Biochemist: Which surface does this 94-residue minibinder cover on its target, putative prefoldin subunit 6 from Tritrichomonadida?

Target: MTLDIRALEEAGKAVEESHKTLQSLLEQRTQIFIGQRENEIVLDEFEFLSDTDVVMKQVGPTLVREELDAAKQNVKQRLDYMANQLKSLDSKIEATQKIVAAAETKLAQMQARIK

Starting binder: GSSSSRSIYYLLYAGRPHIISSSTLAEVIKLLAELGDLVRVYAVEKKIGGKTRYRLYIMVVIDLSPDPELRRRKRELRRRVLEEVFEIIERDQQ

Modelled complex:
Amino acid sequence: MTLDIRALEEAGKAVEESHKTLQSLLEQRTQIFIGQRENEIVLDEFEFLSDTDVVMKQVGPTLVREELDAAKQNVKQRLDYMANQLKSLDSKIEATQKIVAAAETKLAQMQARIK
Amino acid sequence: GSSSSRSIYYLLYAGRPHIISSSTLAEVIKLLAELGDLVRVYAVEKKIGGKTRYRLYIMVVIDLSPDPELRRRKRELRRRVLEEVFEIIERDQQ
Repeated sequence: MTLDIRALEEAGKAVEESHKTLQSLLEQRTQIFIGQRENEIVLDEFEFLSDTDVVMKQVGPTLVREELDAAKQNVKQRLDYMANQLKSLDSKIEATQKIVAAAETKLAQMQARIK
Repeated sequence: GSSSSRSIYYLLYAGRPHIISSSTLAEVIKLLAELGDLVRVYAVEKKIGGKTRYRLYIMVVIDLSPDPELRRRKRELRRRVLEEVFEIIERDQQ
């Protein structure tokens, strides 16, 4: 009885590729979480500014005056965006974890048939 | 050593904020412009003794492009530029 080496190699590749995908998603999640924490801190600081404070936003190599309420709203909108991104990413991570488990099971079944 | 280092970006943001000079702000804005949409930057003007000073806020913007190598290159560019920005800000504080 002859082992199908191509099928075994394909199963091994599927495990490797699924792990690479999962690691990439976890890295993205970490970066989004860091960005979310940073924007929360900025919003907290902006809440203590007064009407007399001049807020400017960078636009390319320049700074442009921005109304305090508009600056707060922009930060709040970015927080909402990041929350949605985290929700979407968590769904992808869960789906990918299932793909990893399935690929590992398939490889283990093939290896057991050799023994 | 390097094992105890935190991200320079995080130190600028999570640590004690610093009020910087107009000339330092101009210098760092040129560097931050190289990052484009990888960061969002605000400055709050403060007048101290007739001089204009600024409190600088730098926020990371995460690009979720599907190319993982492009994402890695953007993160590395951001880290390198922000390290230089932090060095300039620290000199202003000395």

Structural biologist: It covers a strand running from Val54 to Gln58, the loop after it, and neighboring helical faces that include Glu38, Val42, Phe46 and Arg78. All structures and binding effects here come from computation, not measurement.

Biochemist: Each round mutates the parent, the best design so far. How would you classify S65D, at a binder loop serine with no steady target contact?

Structural biologist: Neutral, by prediction. Aspartate finds no partner either, so its charge probably has little to act on. The parent stays.

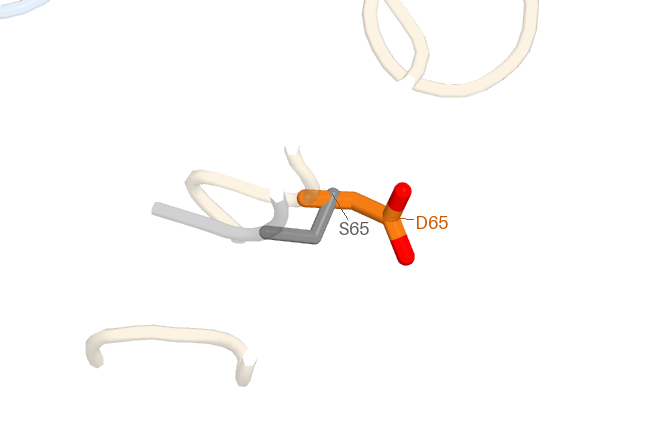
S65D, with no target residue near enough to draw; close-ups show old side chains in gray, new ones in orange and target residues in blue. These views use one predicted model apiece and draw its polar contacts as dashes; some don't hold up in repeat predictions, and the text doesn't count them.

Biochemist: The binder's Tyr42, on its first strand, packs against target Phe46, Lys57 and Ala71. Is Y42K worth synthesizing for tighter binding?

Structural biologist: No, it is predicted to bind far worse. Lysine makes no steady contact, and the binder sits differently. A flexible, charged chain probably cannot replace a broad ring in this largely nonpolar patch.

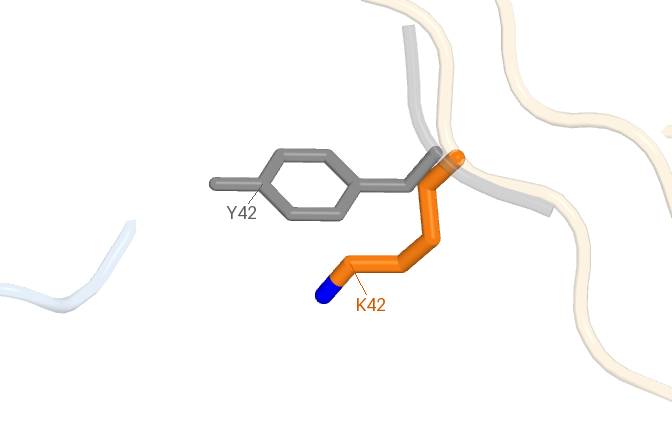
Y42K, with the old binder laid onto the new pose and no target residue near enough to draw.

Biochemist: In the binder's second helix, Leu32 grazes target Gln58 and Ala33 rests on target Pro61. Binder Glu45 pairs backbones with target Val54 and packs against it. Do L32P, A33E and E45K together favor binding?

Structural biologist: They strongly disfavor it in the prediction, which yields no reliable pose. Proline may disrupt the helix and glutamate may crowd Pro61, but no single mutation can be blamed.

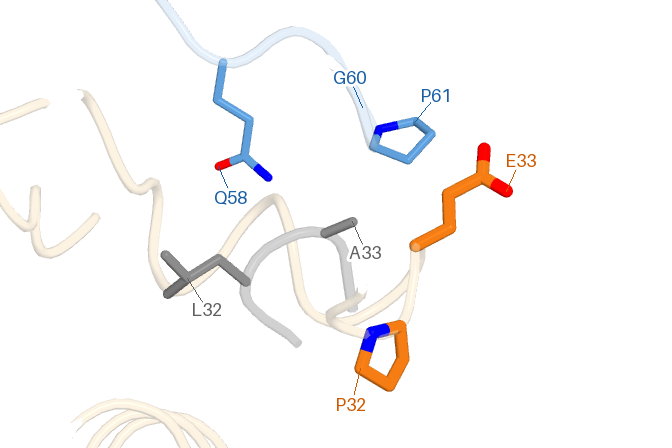
A33E and L32P, laid onto the earlier design's pose, with target Gln58, Gly60 and Pro61.

Biochemist: Binder Leu25, in the second helix, packs against target Leu63. Its strand residue Lys46 brushes target Leu49, and its third-helix Arg75 brushes target Gln31. Is L25R with K46R and R75N better or worse than the parent?

Structural biologist: Worse, as modeled. Arg46 gains a salt bridge to target Asp53, but Arg25 hardly reaches Leu63, Asn75 has no steady contact, and binder Arg40 stops packing on target Arg78. Lost nonpolar packing may outweigh the bridge, though the effects are not separated.

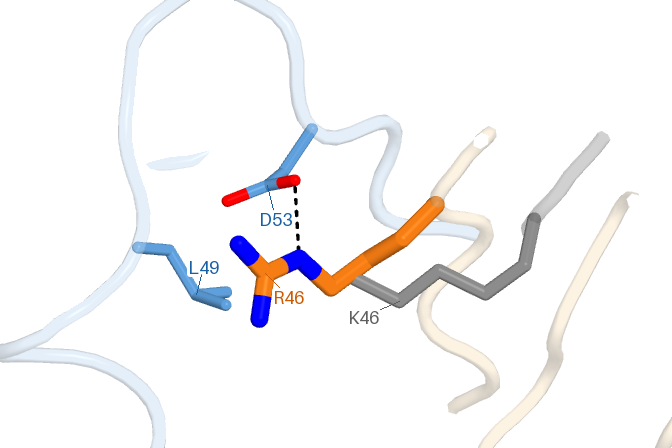
K46R, with target Leu49 and Asp53.

Biochemist: Val61, in a binder loop, lies against target Arg78. Would V61N be worth keeping?

Structural biologist: Yes, predicted binding improves, and this becomes the parent. Asn61 hydrogen-bonds to Arg78, suggesting that the arginine is better served by an acceptor than by a nonpolar neighbor. Binder Arg40 also gains a hydrogen bond to target Asn74, and binder Ile62 now packs against target Met82.

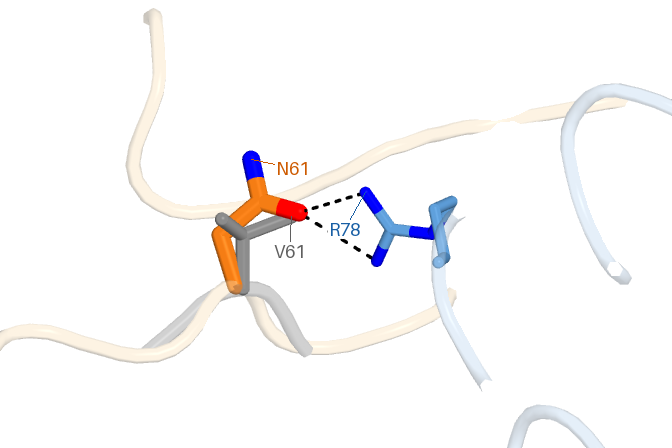
V61N, with target Arg78.

Biochemist: Tyr57, on the binder's second strand, lies across target Val42, Glu45 and Phe46. What does Y57R bring?

Structural biologist: Decline, and a large one by prediction. Arginine forms a salt bridge with target Glu45 but gives up the ring's packing. Binder Tyr42, Ala43 and Tyr54 also lose contacts with target Ala71, Leu63 and Met56, respectively. One charge pair apparently cannot pay for loosening this whole patch.

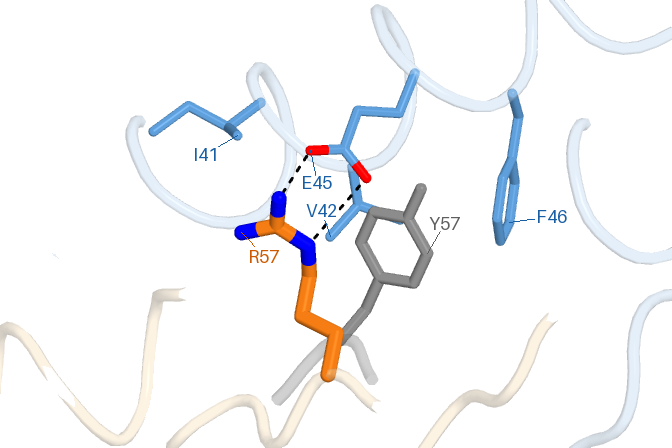
Y57R, with target Ile41, Val42, Glu45 and Phe46.

Biochemist: In the current parent, binder Arg75 forms a salt bridge with target Glu27. How do you classify R75N alone?

Structural biologist: Its predicted effect is neutral, so the parent stands. Asparagine loses the bridge, and a few packing contacts shift elsewhere. This charge pair seems to add little, perhaps because water competes for both partners.

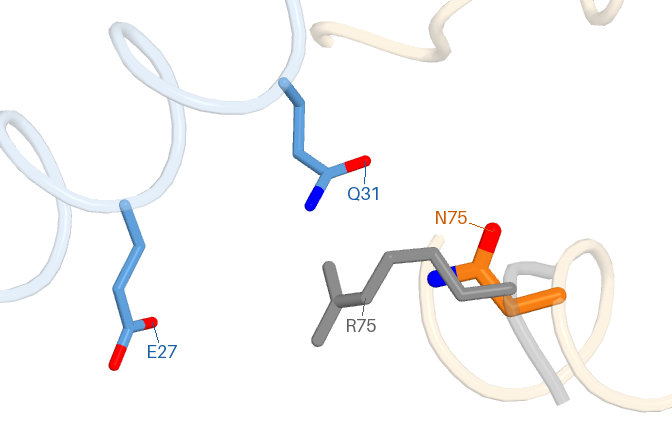
R75N, with target Glu27 and Gln31.

Biochemist: Binder Met59, on the second strand, packs against target Asn39 and Val42. Should I consider making M59H?

Structural biologist: No, the expected binding is much poorer. Histidine only skims target Asn39 and Arg78. Binder Leu64 loses target Gln85, and binder Arg71 loses target Ser24 and Gln28. A rigid, polar ring probably cannot settle where the pliable methionine does.

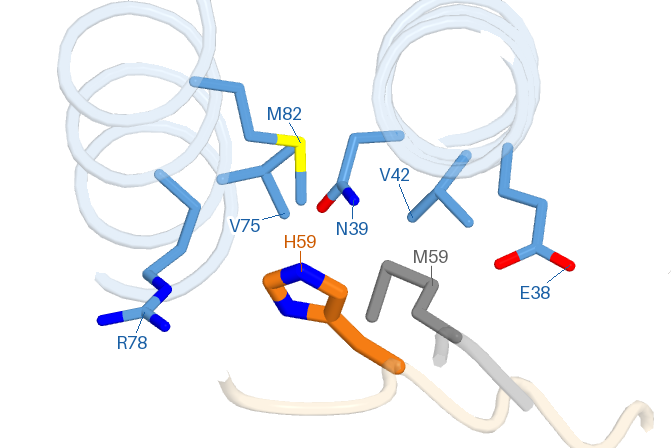
M59H, with target Glu38, Asn39, Val42, Val75, Arg78 and Met82.

Biochemist: The binder's loop residue Leu64 leans on target Gln85. Does L64I favor or disfavor binding?

Structural biologist: Neither, in the prediction. Isoleucine touches target Tyr81 and Gln85 only lightly, and binder Arg40 loses its hydrogen bond to target Asn74. Close packing here appears dispensable.

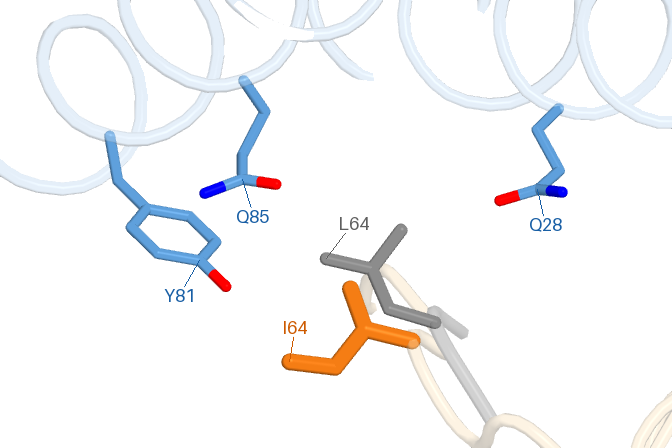
L64I, with target Gln28, Tyr81 and Gln85.

Biochemist: Binder Glu45 meets target Val54 through backbone hydrogen bonding and packing. Does E45S leave us better or worse off?

Structural biologist: Modeled binding is about equal. Serine loses the packing but preserves the backbone bond, while binder Tyr42 picks up target Val55. Strand pairing uses main-chain atoms, which probably explains why a shorter side chain is tolerated.

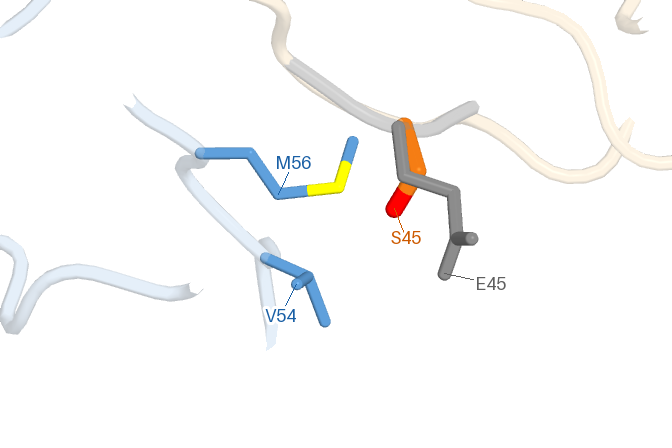
E45S, with target Val54 and Met56.

Biochemist: The binder's helical Leu32 only just reaches target Gln58. Would L32W be one to keep?

Structural biologist: No, computed binding declines. Tryptophan does pack against Gln58, but binder Ile29 loses both its packing and its backbone hydrogen bond there. The bulky ring seems to displace a useful neighbor, and a new bond from binder Val60's backbone to target Arg78 does not make up for it.

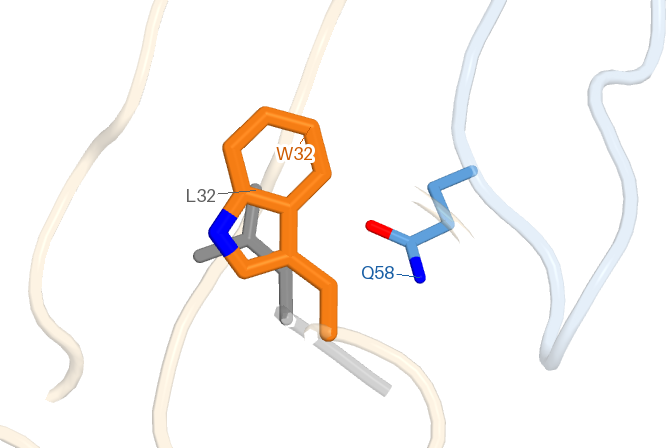
L32W, with target Gln58.

Biochemist: In the binder's early loop, Tyr9 and Tyr10 have no steady contact, and Tyr13 now just brushes target Glu38. What is your word for Y9I, Y10L and Y13N together?

Structural biologist: Improvement, as predicted, making this the new parent. Asn13 hydrogen-bonds to Glu38 through both backbone and side chain, and packs against target Ile41. Leu10 grazes Glu38, and Ile9 has no steady partner. Binder Val60 lets go of Glu38, and binder Leu64 of target Gln85. The asparagine's bonds are a plausible cause, but the three mutations share the credit.

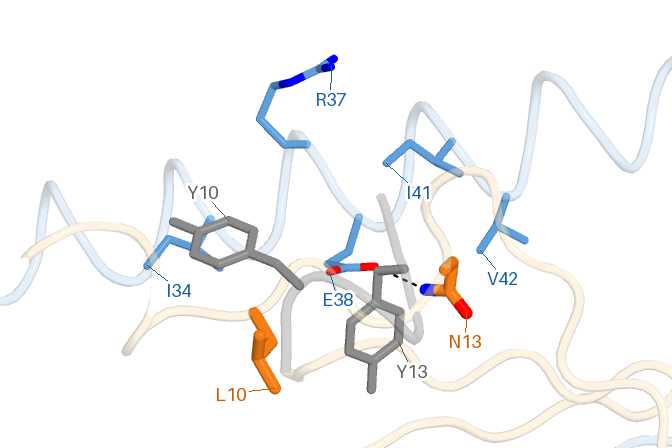
Y13N and Y10L, with target Ile34, Arg37, Glu38, Ile41 and Val42.

Biochemist: Glu90, in the binder's third helix, has no lasting target contact. Which class does E90R fall into?

Structural biologist: Neutral by computation, leaving the parent in place. Arginine also lacks a partner, so the charge reversal is probably too remote to matter. Binder Val60 gains a backbone hydrogen bond to target Arg78, with no evident benefit.

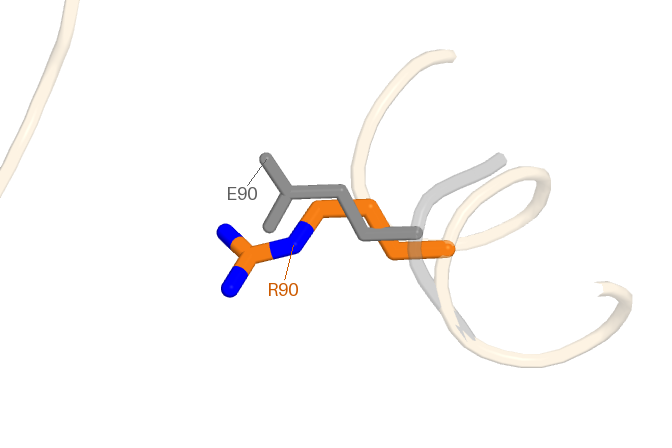
E90R, with no target residue near enough to draw.

Biochemist: Binder Leu11, in the early loop, packs against target Glu38. Is L11Y worth making?

Structural biologist: Probably not; predicted binding looks unchanged. Tyrosine makes no steady contact, and binder Tyr57 loses its hydrogen bond to target Glu45. Neither interaction seems essential.

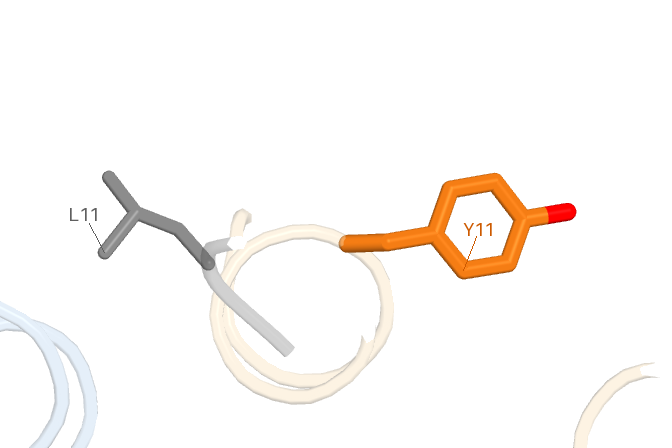
L11Y, with the old binder laid onto the new pose and no target residue near enough to draw.

Biochemist: The binder's helical Ile29 packs against target Gln58, Pro61 and Leu63, and its backbone hydrogen-bonds to Gln58. Does I29H help or hinder?

Structural biologist: It is expected to do neither. Histidine keeps those packing partners, adds target Thr62 and hydrogen-bonds to Gln58 through its side chain. It seems to do the same job with different chemistry.

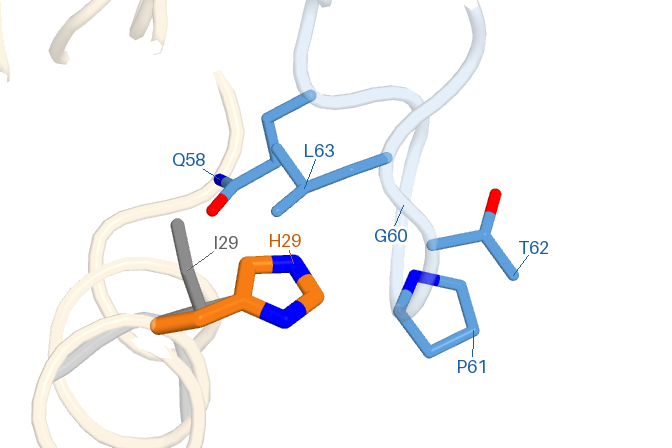
I29H, with target Gln58, Gly60, Pro61, Thr62 and Leu63.

Biochemist: Binder Ile29 still has its contacts, Leu32 skims target Gln58, and Met59 packs against target Asn39, Val42 and Val75. How do I29L, L32H and M59F together compare with the parent?

Structural biologist: Far worse by prediction, with no dependable pose from which to read contacts. Phenylalanine may fit poorly at position 59, as histidine seems to, but either helix mutation could also be responsible.

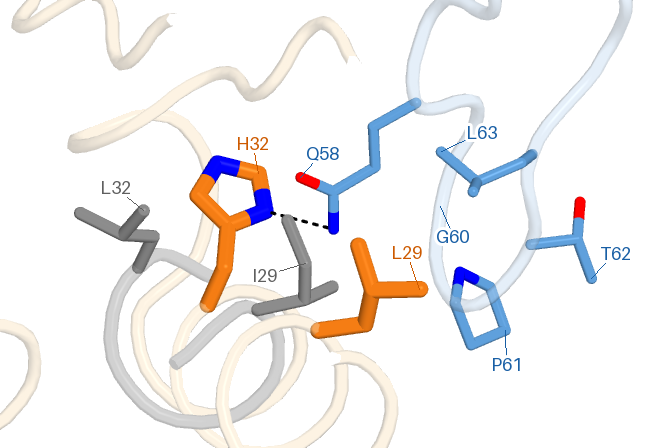
I29L and L32H, with target Gln58, Gly60, Pro61, Thr62 and Leu63.

Biochemist: Which design comes out best overall?

Structural biologist: The one carrying V61N, Y9I, Y10L and Y13N. It is predicted to bind far better than the start, with a confidently modeled interface.

Final binder: GSSSSRSIILLLNAGRPHIISSSTLAEVIKLLAELGDLVRVYAVEKKIGGKTRYRLYIMVNIDLSPDPELRRRKRELRRRVLEEVFEIIERDQQ

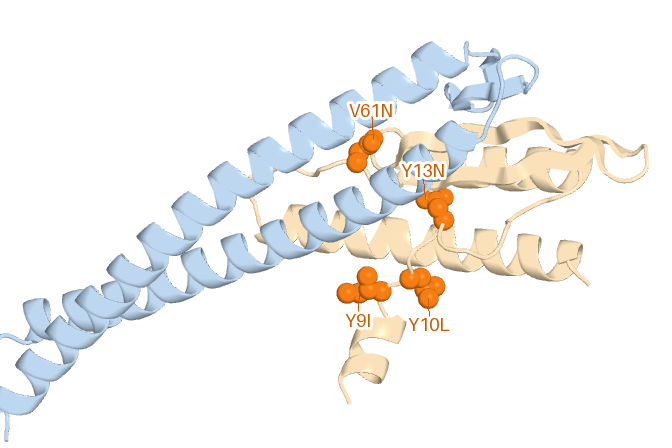
The final complex, with the target pale blue, the binder pale orange and side chains that differ from the start as orange spheres.

Biochemist: So what does this target want from a binder?

Structural biologist: The predictions favor a strand whose residues 41, 43 and 45 pair backbones with target Gln58, Met56 and Val54. Beside it, they favor aromatic rings at binder positions 42 and 57 against target Phe46, and a flexible, nonpolar methionine at 59 against target Val42.

Around that core, they favor asparagine at binder position 61 for target Arg78, and the loop combining Ile9, Leu10 and Asn13 near target Glu38. Binder position 29 accepts isoleucine or histidine against the target's loop, while 45, 64, 65, 75 and 90 each tolerate the substitution tried alone.

They argue against tryptophan's bulk at binder position 32, histidine at 59, and trading either core tyrosine for a positive charge, even where that creates a salt bridge.